Q: An arginine on one of the target's helices stands out at this site, paired with two acidic side chains of a 93-residue minibinder. The target is a polyketide cyclase from Halobacteria.

Target sequence: MVDERLTDGVRIGQLLASELSGNEGRLRSLTLADADPDVEPTPDGALAYRVVRGGENDGDLVAEAYVQPDRLRIEFVVAPDAAADAAGEADLRVRPKAVRPPRTLVFVEDGAQVKRALPAFEAVVDAIGEEQ

Starting binder: SEEEGKKKFKKFIKKMKLFFILGIVKNGKKLSSEELYKKVVEEIKKFSGKLAKKFKKAYKKYKKEDKDMTFNSFLMYFVMELEDKGYEKVVLQ

Predicted complex (target, then binder):
Amino acid sequence: MVDERLTDGVRIGQLLASELSGNEGRLRSLTLADADPDVEPTPDGALAYRVVRGGENDGDLVAEAYVQPDRLRIEFVVAPDAAADAAGEADLRVRPKAVRPPRTLVFVEDGAQVKRALPAFEAVVDAIGEEQ
Amino acid sequence: SEEEGKKKFKKFIKKMKLFFILGIVKNGKKLSSEELYKKVVEEIKKFSGKLAKKFKKAYKKYKKEDKDMTFNSFLMYFVMELEDKGYEKVVLQ
């Protein structure tokens, strides 16, 4: 059940975490790392958890999830163009982050948007697999 | 005491959220929803047998009605609803 009125960034982040950790399909290779159960949101975003592929201890970093008071910010550290294209197609707010290597920022601004973020993770997983 | 009960309830909520955020992995593989259900029921029963009965009923409804929701998301919504109701409505009623 999707809560369209959920705008608490910490809760949005927890719901996305549940979708990723419970995914038995295309995202089954993704696990969460460094989860902070006591995270307090900040205007700039506080790290809530990391998303990794290929195992929790030696997996490759895919994304970081930061919580703001009223939204979640996902920073994709691999395949940033694939993430941007998929998130944009899902009508999520997307921004580039000009660091080296570049990152794509995807914002999840309410509970209804949580499932709409999954295609970005799928696109990234597909891109990583194609380069192998 | 009531303060001790509220503190225990808050710790239970935090534990349940952490349980779902981290997921549970067995032999390098995510648990199936049925395996996870069994573990979750046991954890809830340790806290409250009455709540465990409510969870089982909610689970049956979820399985019947919400085909596109993952089990982990169902659990997270269930836990968030408990958090919103609070100790008195969940434990004392």
């Amino acid at each position: 059940m999707v809560d369209e009125r959920l705008t608490d960034g910490v809760r949005i982040g927890q719901l996305l975490a549940s979708e990723l950790s419970g995914n038995e399909g295309r995202l089954r290779s993704l696990t969460l790392a460094d989860a902070d159960p006591d995270v307090e949101p900040t205007p700039d975003g506080a790290l809530a958890y990391r998303v990794v592929r290929g195992g929790e201890n030696d997996g490759d970093l895919v994304a970081e999830a930061y919580v703001q008071p009223d939204r979640l910010r996902i920073e994709f550290v691999v395949a940033p163009d694939a993430a941007a294209d998929a998130a944009g197609e899902a009508d999520l707010r997307v921004r580039p982050k000009a660091v080296r290597p570049p990152r794509t920022l995807v914002f999840v601004e309410d509970g209804a948007q949580v499932k709409r973020a999954l295609p970005a993770f799928e696109a990234v997983v597909d891109a990583i697999g194609e380069e192998q | 005491s009531e303060e001790e009960g509220k503190k225990k309830f808050k710790k239970f909520i935090k534990k349940m959220k952490l349980f779902f955020i981290l997921g549970i992995v067995k032999n390098g593989k995510k648990l199936s929803s049925e395996e996870l259900y069994k573990k979750v029921v046991e954890e809830i029963k340790k806290f409250s047998g009455k709540l465990a009965k409510k969870f089982k009923k909610a689970y049956k409804k979820y399985k019947k009605e919400d085909k596109d929701m993952t089990f982990n998301s169902f659990l997270m919504y269930f836990v968030m609803e408990l958090e919103d109701k609070g100790y008195e409505k969940v434990v004392l009623q």

What kind of evidence is there about this pair?

A: All the structures and outcomes here are computed predictions, and none comes from an experiment. Each mutant is compared with the parent, meaning the best design so far.

Q: The binder's S33 makes a backbone hydrogen bond to the target's E24. What does S33R do?

A: Computed binding stays about level, so the parent is kept. R33 only grazes E24, and the binder's K30 stops resting against the target's R28. Arginine could pair with glutamate, but no steady salt bridge appears.

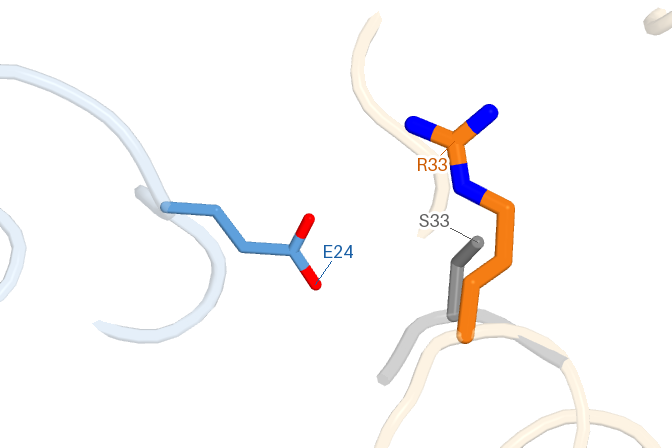
S33R beside the target's E24, with the old side chain gray, the new one orange and target residues blue. Each close-up shows one of several predicted models, with close polar atoms joined by dashes; only those that persist from model to model count as bonds in the text.

Q: In the binder's fourth helix, M76 lies against the target's Q14 and S18, and M80 against its R11. How does M76S+M80R fare?

A: The modelled interaction gets far weaker, and the mutant cannot be placed reliably on the target. Serine probably gives up packing, while arginine would bring a positive charge near R11, but either substitution could be responsible.

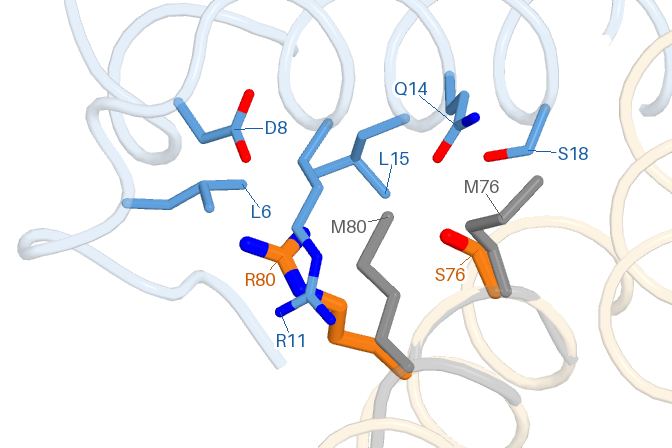
M76S+M80R laid onto the parent's pose, near the target's R11, Q14, L15 and S18.

Q: What about I21T+K30L? The binder's I21 only skims the target, while K30 hydrogen-bonds to the target backbone at L20, N23 and L30.

A: There is no real change in computed binding, and neither substitution is kept. T21 brushes the target's S21 and L30 its G22, while the binder's S33 and D68 lose backbone hydrogen bonds. The contacts don't explain why these losses cost so little.

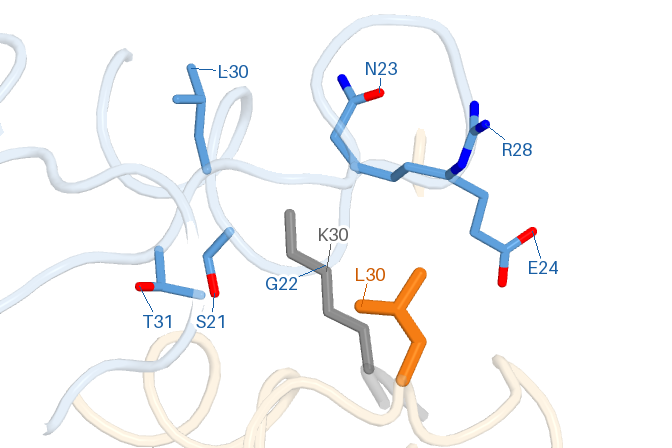
K30L among the target's S21, G22, N23, R28 and L30.

Q: The binder's K14 leans on the target's P37 and forms a salt bridge with D38, and its G23 just reaches the target's S21. What happens with K14F+G23Y?

A: Computed binding goes down. F14 hardly meets P37 or D38, Y23 finds no lasting partner, and the binder's K17 and K30 lose some contacts. The missing salt bridge is a plausible cause, though replacing a flexible loop glycine may also matter.

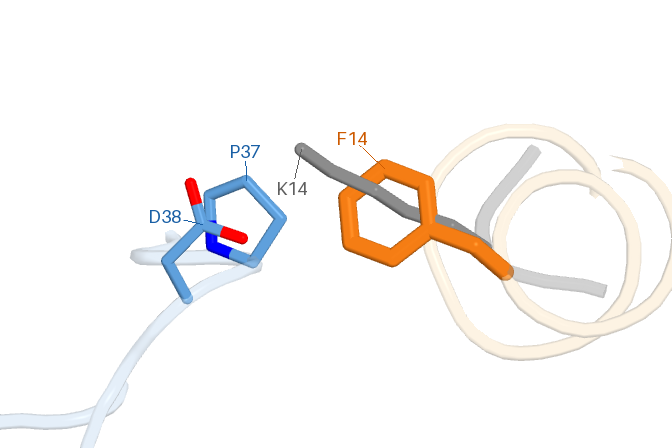
K14F next to the target's P37 and D38.

Q: S73, in the binder's fourth helix, hydrogen-bonds to the target's S18 and E19. What comes of S73T?

A: The modelled interaction gets stronger, and this mutant becomes the parent. T73 keeps both hydrogen bonds and adds packing against E19, although the binder's S33 loses its bond to the target's E24. Threonine retains the hydroxyl, and its extra methyl group probably fills a little spare room.

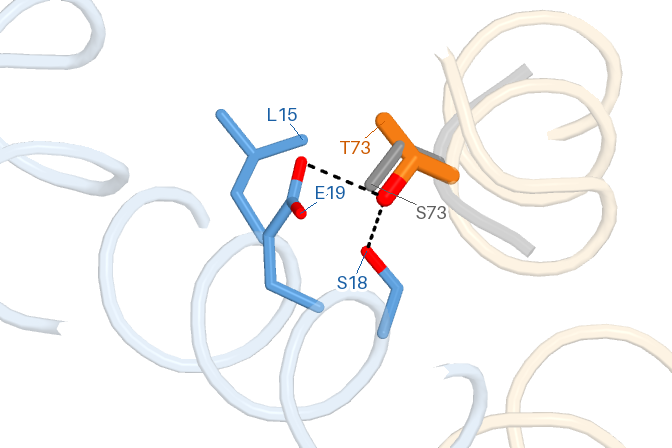
S73T with the target's L15, S18 and E19.

Q: One turn along, the binder's Y77 rests on the target's M1, V2 and L15. And with Y77D?

A: That lowers computed binding. D77 retains only a faint contact with L15. These target residues are nonpolar, so a short, charged side chain is probably a poor replacement for a broad aromatic ring.

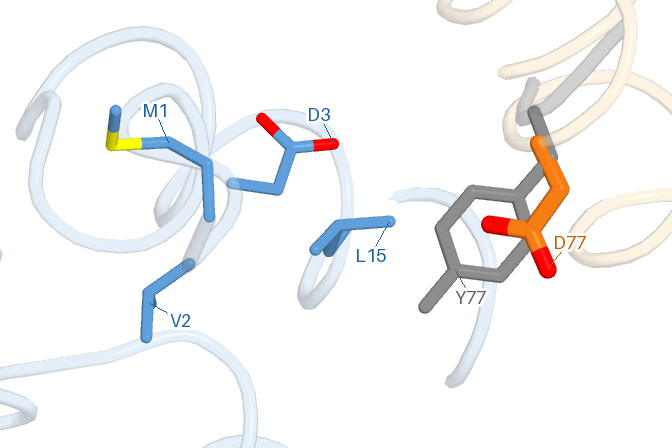
Y77D facing the target's M1, V2, D3 and L15.

Q: In this parent, F20 has no consistent target contact, and E83 forms a salt bridge with the target's R11. Where does F20K+E83T land?

A: Far below the parent in computed binding. T83 scarcely reaches R11, K20 only skirts the target's Q14, S18 and S21, and the binder's K17 lets go of Q14. Both the lost charge pair and the disturbance around K17 may contribute.

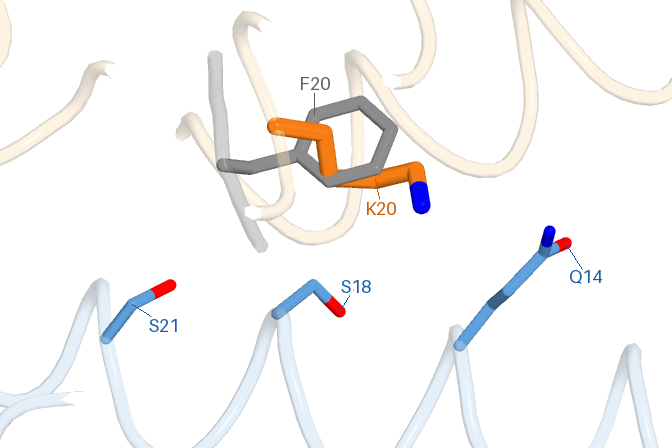
F20K near the target's Q14, S18 and S21.

Q: The binder's N27 lightly touches the target's E56, and M80 now covers the target's R11 and L15. What is predicted for N27L+M80Q?

A: A weaker modelled interaction. L27 has no stable contact. Q80 stays against R11 and hydrogen-bonds to its backbone and to the target's Q14, but leaves L15, and the binder's K30, T70 and M76 each lose a contact. New hydrogen bonds may not repay lost nonpolar packing, though N27L could share the blame.

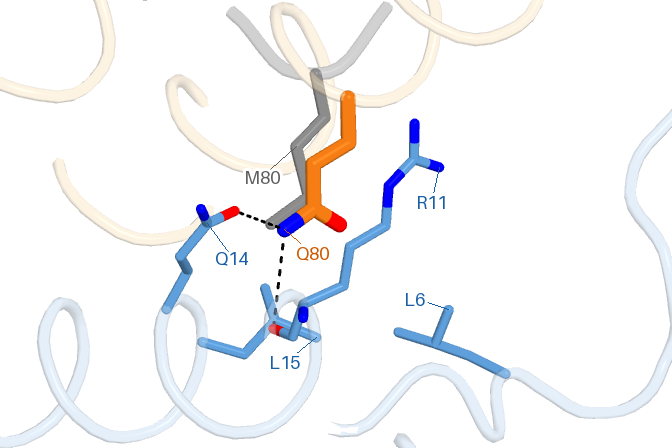
M80Q with the target's L6, R11, Q14 and L15.

Q: Back at the binder's T73, which bonds to the target's S18 and E19, what does T73H give?

A: Computed binding drops sharply. H73 lies against the target's L15 and E19 and still bonds to E19, but not to S18. The binder's T70 also comes off the target's G22. The ring is probably too bulky for a spot that accommodates serine or threonine.

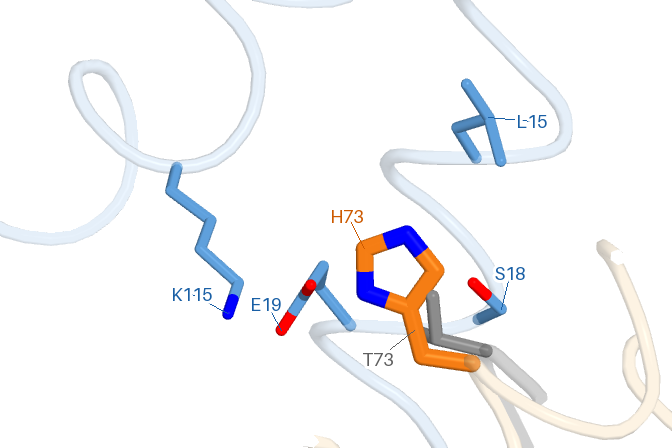
T73H amid the target's L15, S18, E19 and K115.

Q: And T73R+F74Y, which replaces that same threonine along with a neighbour that has no regular target contact?

A: Here too the modelled interaction gets much weaker. R73 gains a salt bridge with the target's E19, but loses threonine's hydrogen bonds and sits close to the target's positive K115. Y74 stays uninvolved. The pair cannot be separated, but the result fits a preference for a small hydroxyl side chain at position 73.

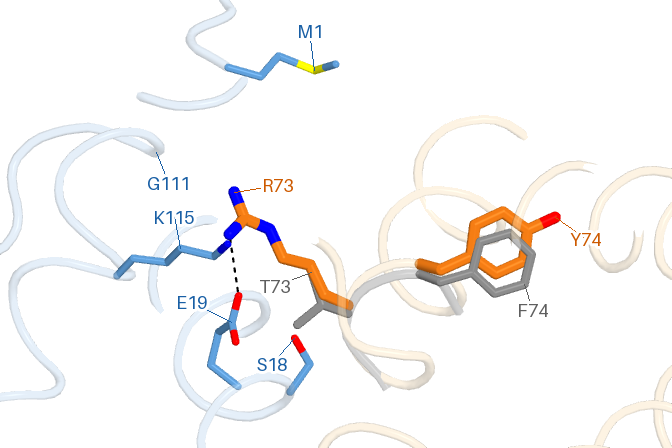
T73R+F74Y with the target's M1, S18, E19 and K115.

Q: In the binder's loops, L22 touches the target's A35, while M69 has no dependable contact in this parent. How about L22F+M69Y?

A: Computed binding goes up, and both substitutions are carried forward. F22 spreads across the target's Q14, A17, L32 and A35, whereas Y69 only brushes its E19. The binder's T70 gains hydrogen bonds with the target's S18 and E19. The larger ring at position 22 plausibly covers a mostly nonpolar patch better, but neither substitution is seen alone.

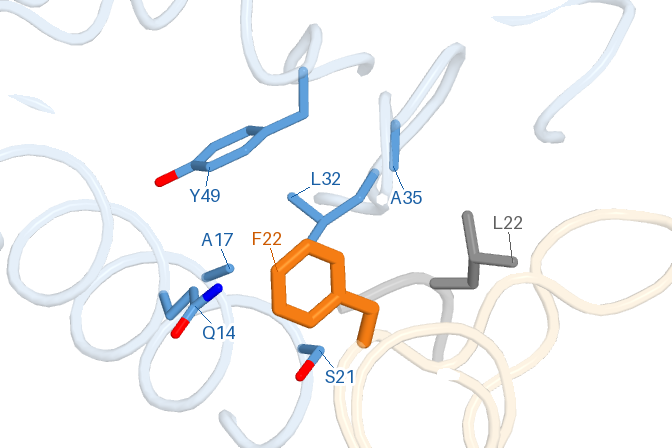
L22F against the target's Q14, A17, L32 and A35.

Q: The binder's T70 now bonds to the target's S18 and E19, and nestles against E19 and G22. What follows from T70S?

A: The modelled interaction weakens. S70 keeps only the G22 contact, and the binder's F22 slips off the target's L32. Serine has a hydroxyl too, so threonine's methyl group may be what holds this loop in position for hydrogen bonding.

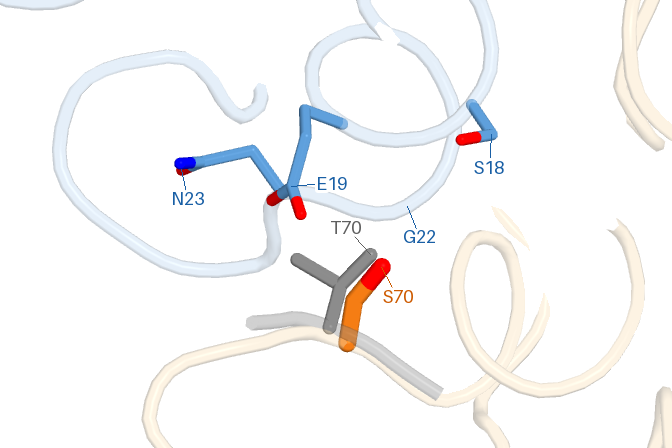
T70S beside the target's S18, E19, G22 and N23.

Q: The binder's F19 has no persistent target contact, and its I24 sits on the target's L32 and A35. What does F19E+I24A do?

A: It raises computed binding and becomes the new parent. Neither new side chain holds a contact with the target. Nearby, however, the binder's K17 gains packing with the target's P37, L18 with its A35, and F22 forms a backbone hydrogen bond to its S21. The binder's K30 and N72 each lose a hydrogen bond. The first helix and its loop may settle more favorably, though the contacts don't show which substitution causes this.

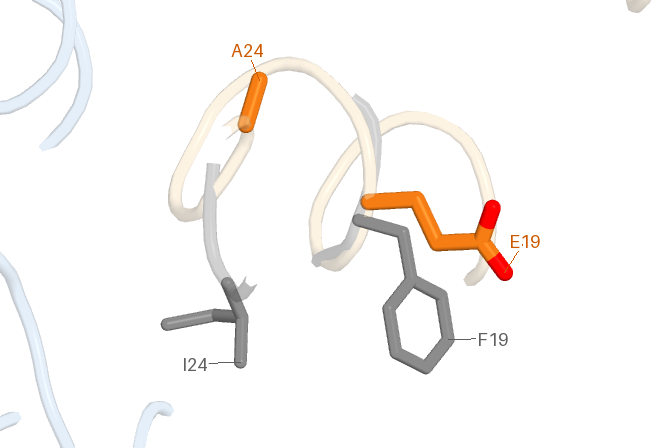
F19E+I24A with the old binder laid onto the new pose, and no target residue close enough to draw.

Q: The binder's M76 lies along the target's Q14, L15 and S18. How does M76F compare?

A: Computed binding falls. F76 keeps Q14 and L15 and reaches the target's L6 and R11, but leaves S18, while the binder's K17, L18 and I21 each lose a contact. A rigid ring may shift the interface where flexible methionine adapts to it.

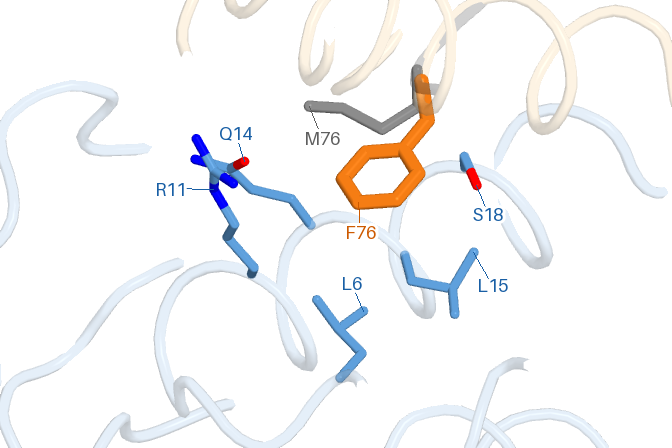
M76F among the target's L6, R11, Q14, L15 and S18.

Q: The binder's K14 still meets the target's P37 and D38, and K17 bonds to the target's Q14 while lying against Q14 and P37. What about K14I+K17H?

A: The modelled interaction gets weaker by a wide margin. I14 loses the salt bridge and hardly reaches either partner. H17 keeps the hydrogen bond but not the packing, and the binder's L18 and F22 lose contacts too. Both mutants that remove K14 fare worse, which suggests its charge and reach matter, although each carries a second substitution.

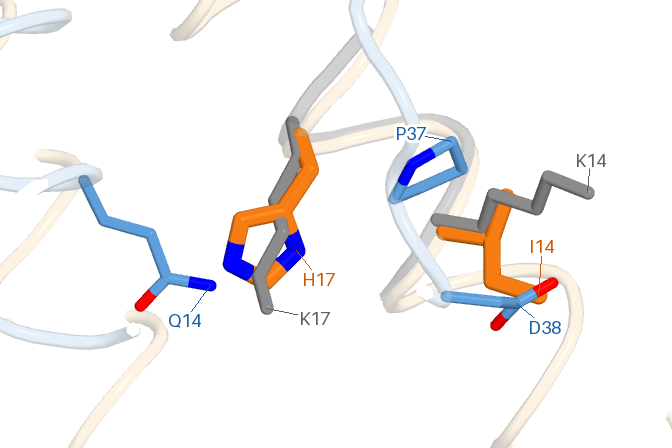
K14I+K17H with the target's Q14, P37 and D38.

Q: The binder's V25 makes glancing contact with the target's T31. What is the effect of V25I?

A: Computed binding is essentially unchanged, so the parent stays. I25 rests against the target's T31 and E56, while the binder's Y77 loses its packing with the target's V2. The gain and loss may offset each other.

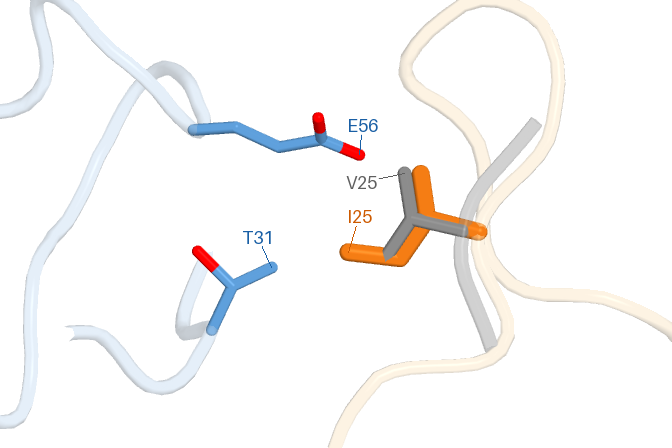
V25I near the target's T31 and E56.

Q: Which design comes out best overall?

A: The one carrying F19E+L22F+I24A+M69Y+S73T. Its computed binding is far stronger than the starting binder's, and its interface is predicted with confidence.

Final binder: SEEEGKKKFKKFIKKMKLEFIFGAVKNGKKLSSEELYKKVVEEIKKFSGKLAKKFKKAYKKYKKEDKDYTFNTFLMYFVMELEDKGYEKVVLQ

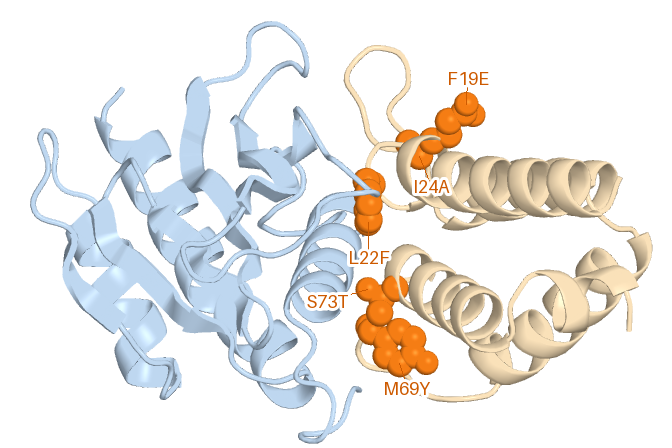
The whole final complex, with the target pale blue, the binder pale orange and side chains that differ from the start as orange spheres.

Q: So what does this target want from a binder?

A: The predictions favor a close fit along the target helix that runs through R11, L15, S18 and E19. The clearest evidence, from single substitutions, supports threonines at binder positions 70 and 73 to hydrogen-bond with S18 and E19, a flexible methionine at 76, and a large side chain such as tyrosine at 77 against the target's V2 and L15.

Paired substitutions give less certain support to an aromatic ring at binder position 22, lysines at 14 and 17 facing the target's D38 and Q14, and methionine at 80 with an acid at 83 beside its R11. The binder's E19 and A24 are favored as a pair, apparently indirectly, while changes at 25, 30 and 33 make little difference.

The predictions argue against bulky residues at binder position 73, a ring at 76, polar replacements at 77 and probably 80, and giving up the salt bridges to the target's R11 and D38.